A tryptophan in a strand of the target, a bacterial GCN5-related N-acetyltransferase, marks the spot where a 65-residue, three-helix minibinder rests its terminal isoleucine. All structures here, and every gain, loss or tie in binding, are computed estimates rather than measurements.

Target sequence: MSAAVIESERLRLRCWEPRDRAVLHAHCRDPEVMAYIGPVLDEQQADELLARQHRYLQEHGFCFWAVERKRDGALLGFCGLKPGAPDTPIADDVEIGWRFGREYWGRGYAREAAAASLAWGWRTLDAARIVAITVMQNQRSWRLMERLGMHRVAGGDFDHPAVPDGSPLKRAILYAIDRPDEIPR

Starting binder: SKLERTVLRILKFMPESFKEDLRRVYERLKEKFLARNGRTGNVTREERVELLFAAMYELYMDSII

Modelled complex:
């Protein structure tokens, strides 16, 4: 059992382990999981995503953590924080992100992990807000953002500079949640 | 070109540590590109710009949820 960085009722958000690799690869090859993110990832691409999480953790003290279910140790996906993407309106923000295997959708796991990640961010970081981006077509994602208490930023839509012109994923919508006056438990 | 201006702008504002991630991804994409085309050595300027952009896209996929 690995030490958790964040715990919730059913979940441990923890550092990545070698045994997580196969599950991460399976999620990143699933076209339904990746439908509104980009092309599915091959093995090398998924390994680079994992390597970036280790580097983010080293540099910032946060990353997208591995999300483990307490009752059986299953790896459900990842959830956590990252620095804002360069050359975007959110470059100076902290982003929240998640990606869960399709078999774990519809059970409240993403909401639970994301709520715990936000609470951790407020306790640990100096950020005035935490943001997320998606595309308008990804209703599952932005509805979850709204259930987390995030709000769509007025005038916040932007064309993502690193997404190819003509891609249906080019136009990002921006959600944000402001630091609460009192930090949730 | 417009693509080249975009790539150069992203590089200008990219933190140095992120540039190391970009280099790693770029070199992998370049290696695959050359192998797929039966080539070794260098890519053209236009090919380098396209490969850098693809590498940037791969890195920025972390942000979209």
């Amino acid at each position: 059992m690995s030490a958790a960085v964040i715990e919730s009722e059913r979940l441990r958000l923890r550092c990545w382990e070698p045994r997580d690799r196969a599950v991460l690869h399976a999620h990143c090859r699933d076209p339904e999981v990746m439908a509104y993110i980009g092309p599915v990832l091959d093995e090398q691409q998924a390994d680079e995503l994992l390597a970036r999480q280790h580097r983010y953790l080293q540099e910032h003290g946060f990353c997208f953590w591995a999300v483990e279910r307490k009752r059986d140790g299953a790896l459900l996906g990842f959830c956590g924080l990252k620095p804002g993407a360069p050359d975007t309106p959110i470059a100076d923000d902290v982003e929240i992100g998640w990606r869960f295997g399709r078999e774990y959708w519809g059970r409240g796991y993403a909401r639970e992990a994301a709520a715990a990640s936000l609470a951790w961010g407020w306790r640990t970081l100096d950020a005035a807000r935490i943001v997320a981006i998606t595309v308008m077509q990804n209703q599952r994602s932005w509805r979850l953002m709204e259930r987390l208490g995030m709000h769509r930023v007025a005038g916040g839509d932007f064309d993502h500079p690193a997404v190819p012109d003509g891609s249906p994923l080019k136009r990002a919508i921006l959600y944000a949640i402001d630091r609460p006056d009192e930090i949730p438990r | 070109s417009k693509l080249e201006r975009t790539v150069l702008r992203i590089l200008k504002f990219m933190p140095e540590s992120f540039k190391e991630d970009l280099r790693r991804v770029y070199e992998r994409l370049k290696e695959k590109f050359l192998a797929r085309n039966g080539r070794t050595g260098n890519v053209t300027r236009e090919e380098r710009v396209e490969l850098l952009f693809a590498a940037m896209y791969e890195l920025y996929m972390d942000s979209i949820i």

Mutations are always in the binder. Each mutant is built on the reference, the best design so far, and compared with it.

The first mutant pairs R28->S with F53->T. R28 in helix 2 lies against target Q44 and Q45, and F53 in helix 3 covers target A162, V163 and P164. With both mutations present, predicted binding appears greatly diminished. No reliable pose emerges. Both side chains shrink and probably cover less surface, but their effects cannot be separated.

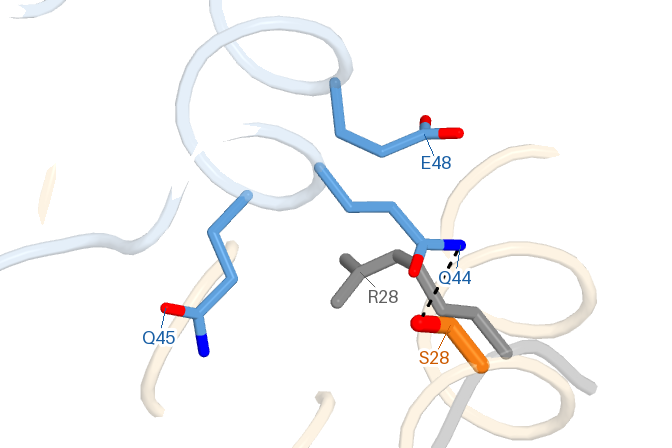
R28->S beside target Q44, Q45 and E48, with the old side chain gray, the new one orange and target residues blue. Dashes in these pictures mark polar contacts in a single prediction; some don't hold up in repeat predictions, and the text doesn't count them.

I64->T and I65->K alter the binder's tail. I64 touches target I37, while I65 nestles against target G97, W98 and M145 and hydrogen bonds through its backbone to I133, N138 and S141. In silico, the pair should sharply lower affinity. The binder cannot be placed with confidence, plausibly because polar side chains suit these greasy contacts poorly.

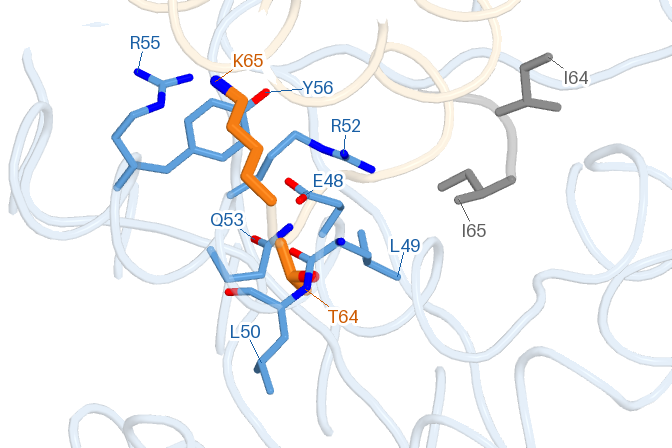
I64->T and I65->K laid onto the earlier pose, with target L49, R52 and Y56.

I64->V trims one carbon from the side chain touching target I37. If it goes ahead, the reference is expected to be roughly matched as a binder, so I64 stays. Valine still reaches I37, and binder I65 adds a backbone hydrogen bond to target T134. The extra carbon seems dispensable.

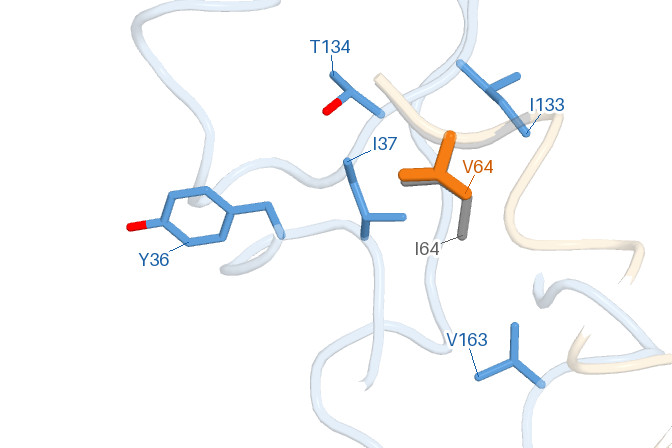
I64->V near target Y36, I37 and T134.

R28->V and Y57->A replace the arginine beside target Q44 and Q45 and the tyrosine spanning target P39, A162, V163 and P164. Modelled engagement of the target wanes steeply. No dependable pose remains. Losing a ring that bridges two target loops is a likely cost, though R28->V may contribute.

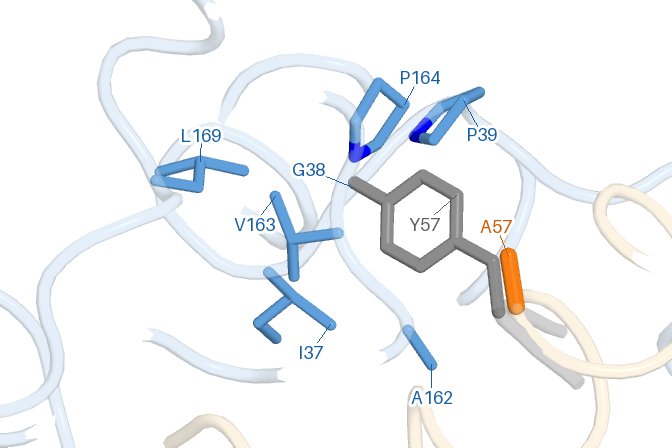
Y57->A among target P39, A162, V163 and P164.

Next come D21->N and L59->R. D21 forms a salt bridge with target R55, and both old residues touch target R52. In their presence, computed binding appears much weaker. The pose is uncertain, but removing an acid and adding a base beside two arginines could create repulsion.

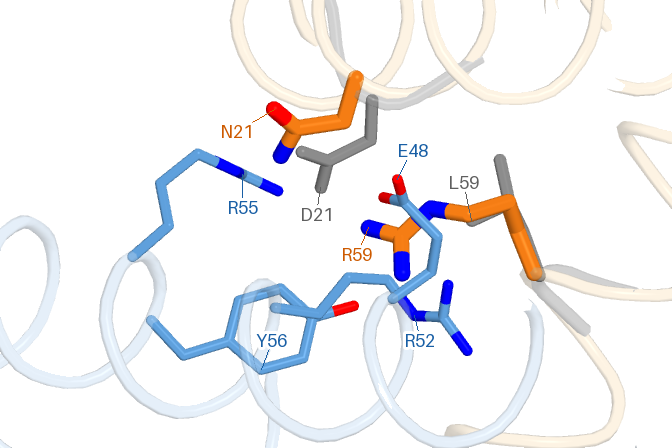
D21->N and L59->R laid onto the earlier pose, with target E48, R52 and R55.

Y57->K changes only the ring between target P39 and the A162 to P164 stretch. By calculation, it should lower affinity severely. The complex has no convincing arrangement. A flexible, charged chain is probably a poor substitute for a flat ring against prolines and small hydrophobic residues.

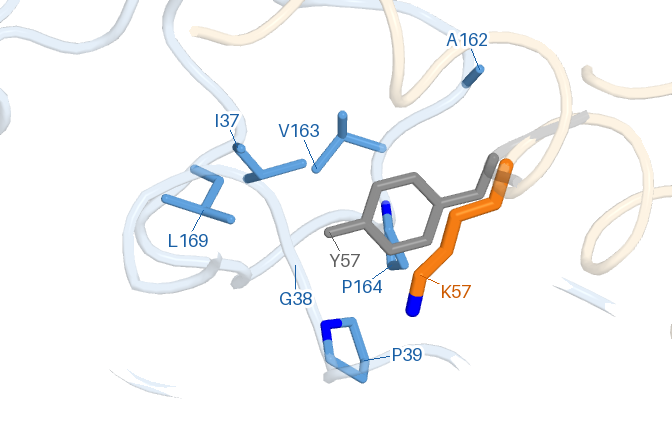
Y57->K among target P39, A162, V163 and P164.

F13->K and Y57->W change a helix 1 phenylalanine lying on target D87 and that same bridging tyrosine. If both go ahead, the reference is predicted to be outperformed, and this mutant takes its place. K13 makes a salt bridge with D87, W57 keeps the tyrosine's partners, and the I65 backbone gains a bond to target T134. Charge pairing is an attractive explanation, although neither mutation is tested alone.

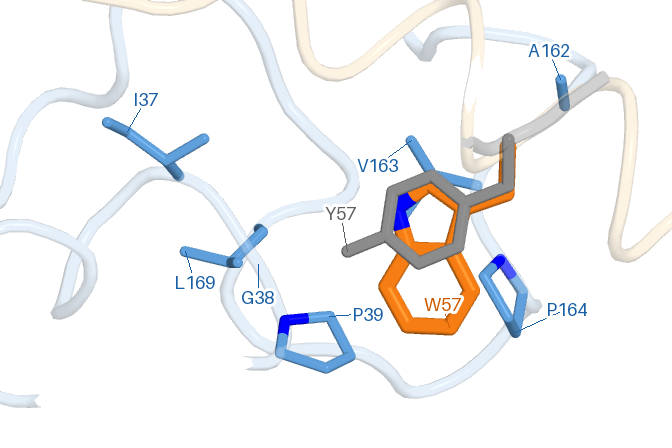
Y57->W among target P39, A162, V163 and P164.

D21->T comes with S63->N. D21 pairs with target R55, while S63 hydrogen bonds to target K82 and E95 and touches I133. Predicted engagement falls away sharply. Without a trustworthy pose, a lost salt bridge and crowding at the serine's site are only possibilities.

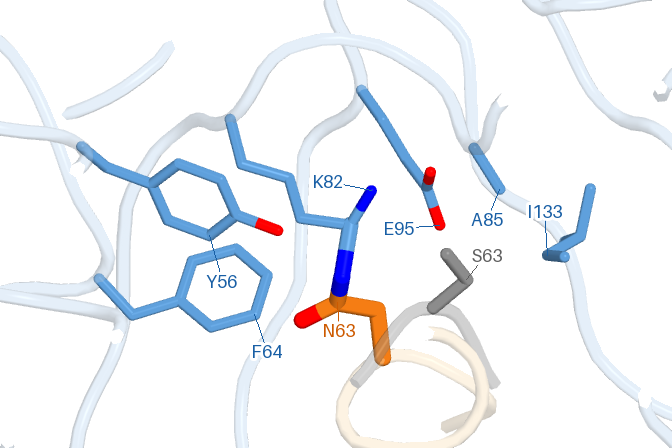
S63->N near target K82, E95 and I133.

F18->E puts an acid in helix 2 where a ring leans on target P83 and P86. In its presence, modelled binding appears greatly enhanced, and this becomes the reference. E18 only grazes target R55, Y56, P83 and P86. However, binder S17 and D21 gain contacts with R55 and binder R24 pairs with target E48, while a few contacts elsewhere lapse. Negative charge near R55 may help the helix settle, since the direct contacts of E18 explain little.

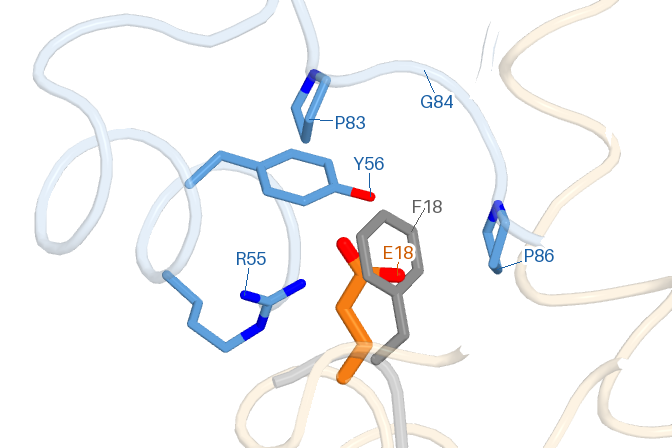
F18->E near target R55, Y56, P83 and P86.

F53->Y and E58->I alter the ring on target A162 to P164 and the acid hydrogen bonded to target Q45. In silico, they should leave affinity about level, and neither is kept. Y53 bonds to the backbone of target P161 and V163, and I58 touches target L41 and Q45. The new contacts may merely offset those lost.

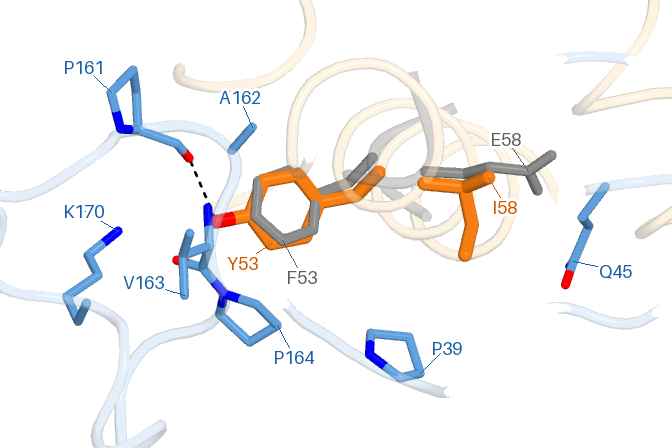
F53->Y and E58->I with target Q45, P161 and V163.

E58->Q alone removes the charge facing target Q45. With this change, the reference is expected to be about equalled, and it stays. Q58 still touches Q45 without the hydrogen bond, suggesting that neither bond nor charge matters much.

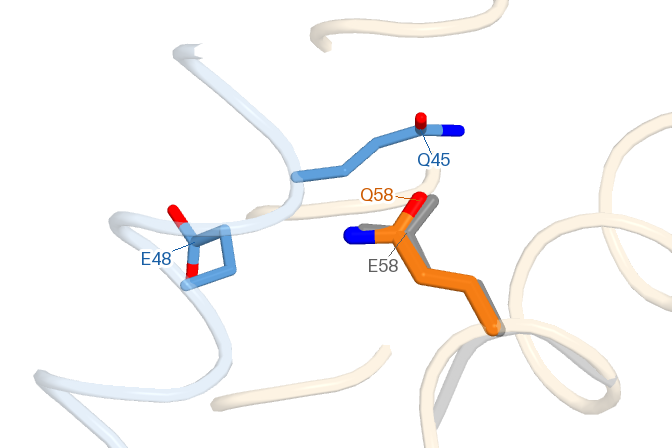
E58->Q beside target Q45 and E48.

K2->N and S63->M replace the lysine paired with target D165 and the serine bonded to target K82 and E95. Computed engagement wanes. N2 finds no lasting partner, M63 only brushes its surroundings, and binder I65 loses its backbone bond to target I133. Lost polar contacts at either position could be responsible.

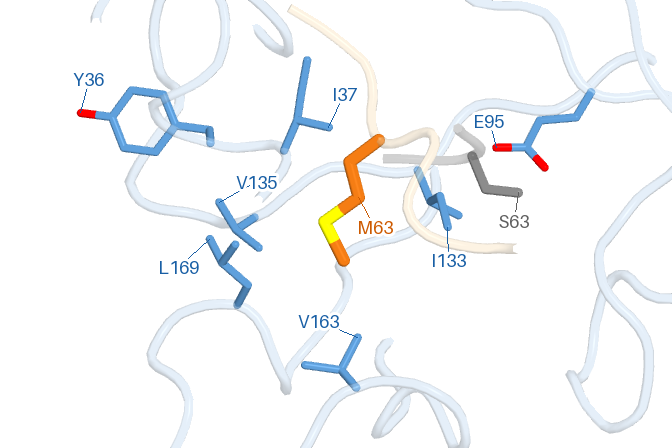
S63->M near target Y36, I37, E95 and I133.

R28->H, at the contact with target Q44, accompanies S63->T, at target K82 and E95. With the pair present, predicted binding appears diminished. H28 hydrogen bonds to target D42 and Q44. T63 keeps the bond to E95 but loses the one to K82, and binder I65 loses its bond to target S141. An added methyl may be enough to disturb the tail, though histidine could share the blame.

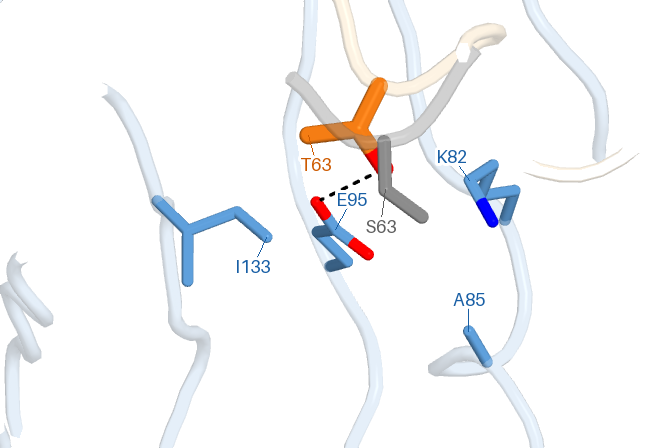
S63->T near target K82, E95 and I133.

I10->K is combined with R28->H. I10 sits against target D87, P161 and A162, and R28 against target Q44. If these go ahead, the reference is predicted to remain by far the better binder. K10 gains a salt bridge with D87 but leaves A162, and H28 bonds to Q44. The new polar contacts may not repay the loss of hydrophobic packing or of the arginine.

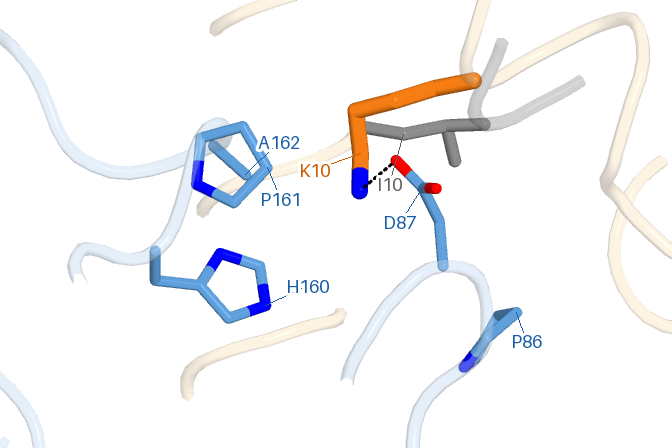
I10->K near target D87, P161 and A162.

W57->Y restores tyrosine against target P39 and A162 to P164, while L59->M changes the leucine on target R52. Modelled engagement intensifies, making this the reference. Y57 keeps the same partners, and M59 hydrogen bonds to R52 through its backbone. Flexible methionine may allow a better fit, but the contacts do not settle which mutation helps.

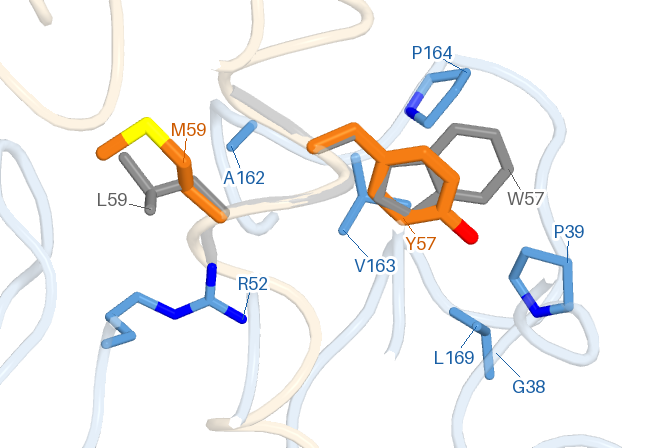
W57->Y and L59->M with target P39, R52 and P164.

R9->F and Y57->E replace an arginine paired with target D87 and the ring bridging the two target loops. In silico, affinity should drop heavily. No credible pose results. As with lysine, a charge at position 57 probably fits badly, and phenylalanine cannot keep the salt bridge.

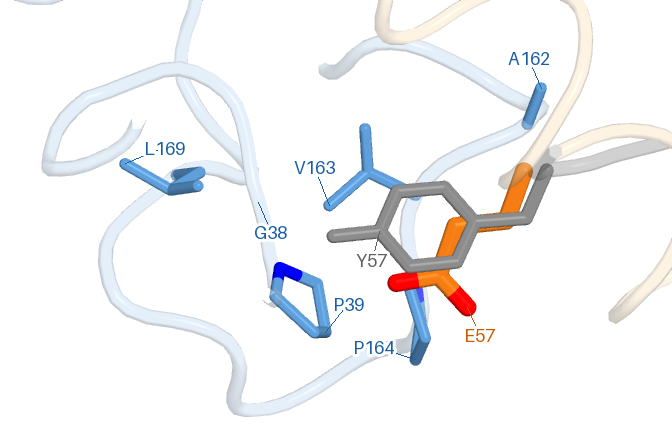
Y57->E among target P39, A162, V163 and P164.

M14->Y and R24->D change a loop methionine that skims target P86 and the arginine paired with target E48. If both are made, the reference is expected to bind far better than the mutant. Y14 rests on P86 and D24 pairs with target R55, while binder E18 shifts from R55 to target Y56. An acid near E48, competing for R55, may upset the charge pattern along helix 2.

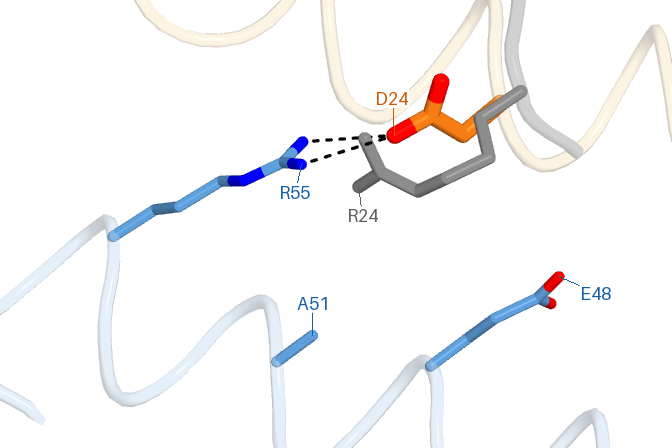
R24->D near target E48, A51 and R55.

I64->F enlarges a tail residue that now touches target L169. In its presence, computed binding appears essentially unaffected, so I64 stays. F64 also reaches target I37, I133, T134, V135, H160 and V163. There seems to be room for a ring, but the added contacts bring no clear predicted benefit.

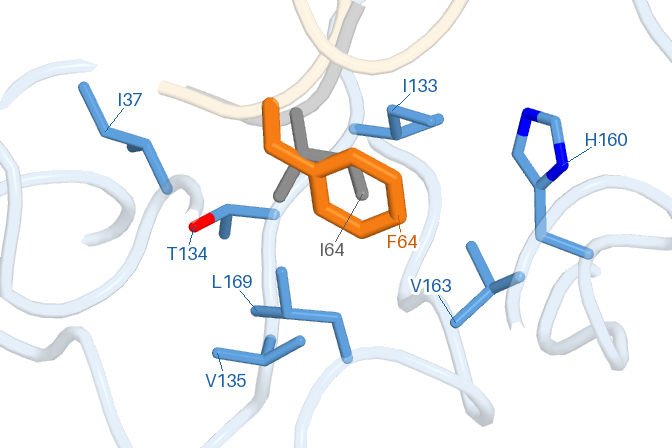
I64->F among target I37, I133, H160 and L169.

The best design overall carries F13->K, F18->E and L59->M, and is predicted to bind far better than the start, with a confidently modelled interface.

Final binder: SKLERTVLRILKKMPESEKEDLRRVYERLKEKFLARNGRTGNVTREERVELLFAAMYEMYMDSII

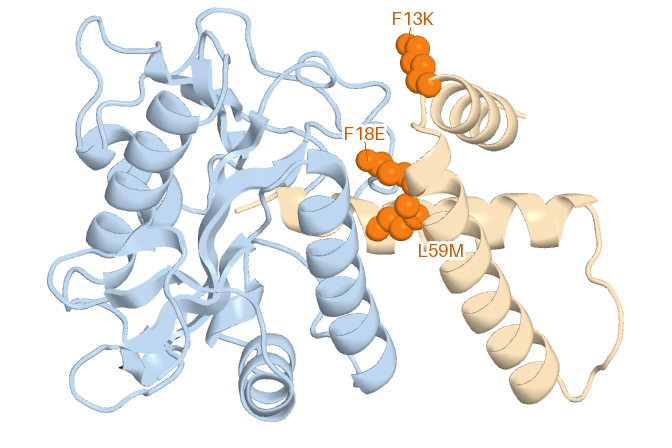
The final complex, with the target pale blue, the binder pale orange and the side chains that differ from the start as orange spheres.

For this target, the predictions favor a binder anchored by helix 3 and its tail. They favor aromatic rings at 53 and 57 against target A162 to P164, serine at 63 between target K82 and E95, and a hydrophobic tail ending in I65 on target W98. Methionine at 59 does well alongside Y57. Position 64 accepts hydrophobic side chains of several sizes, and 58 is tolerant.

On the other helices, the predictions favor complementary charge: bases at 9 and 13 for target D87, acids at 18 and 21 near target R55, and arginine at 24 for target E48. They disfavor a small or charged residue at 57, a polar tail, extra bulk at 63, lysine at 10, arginine at 59 and replacement of R28, although most of these cautions rest on paired mutations.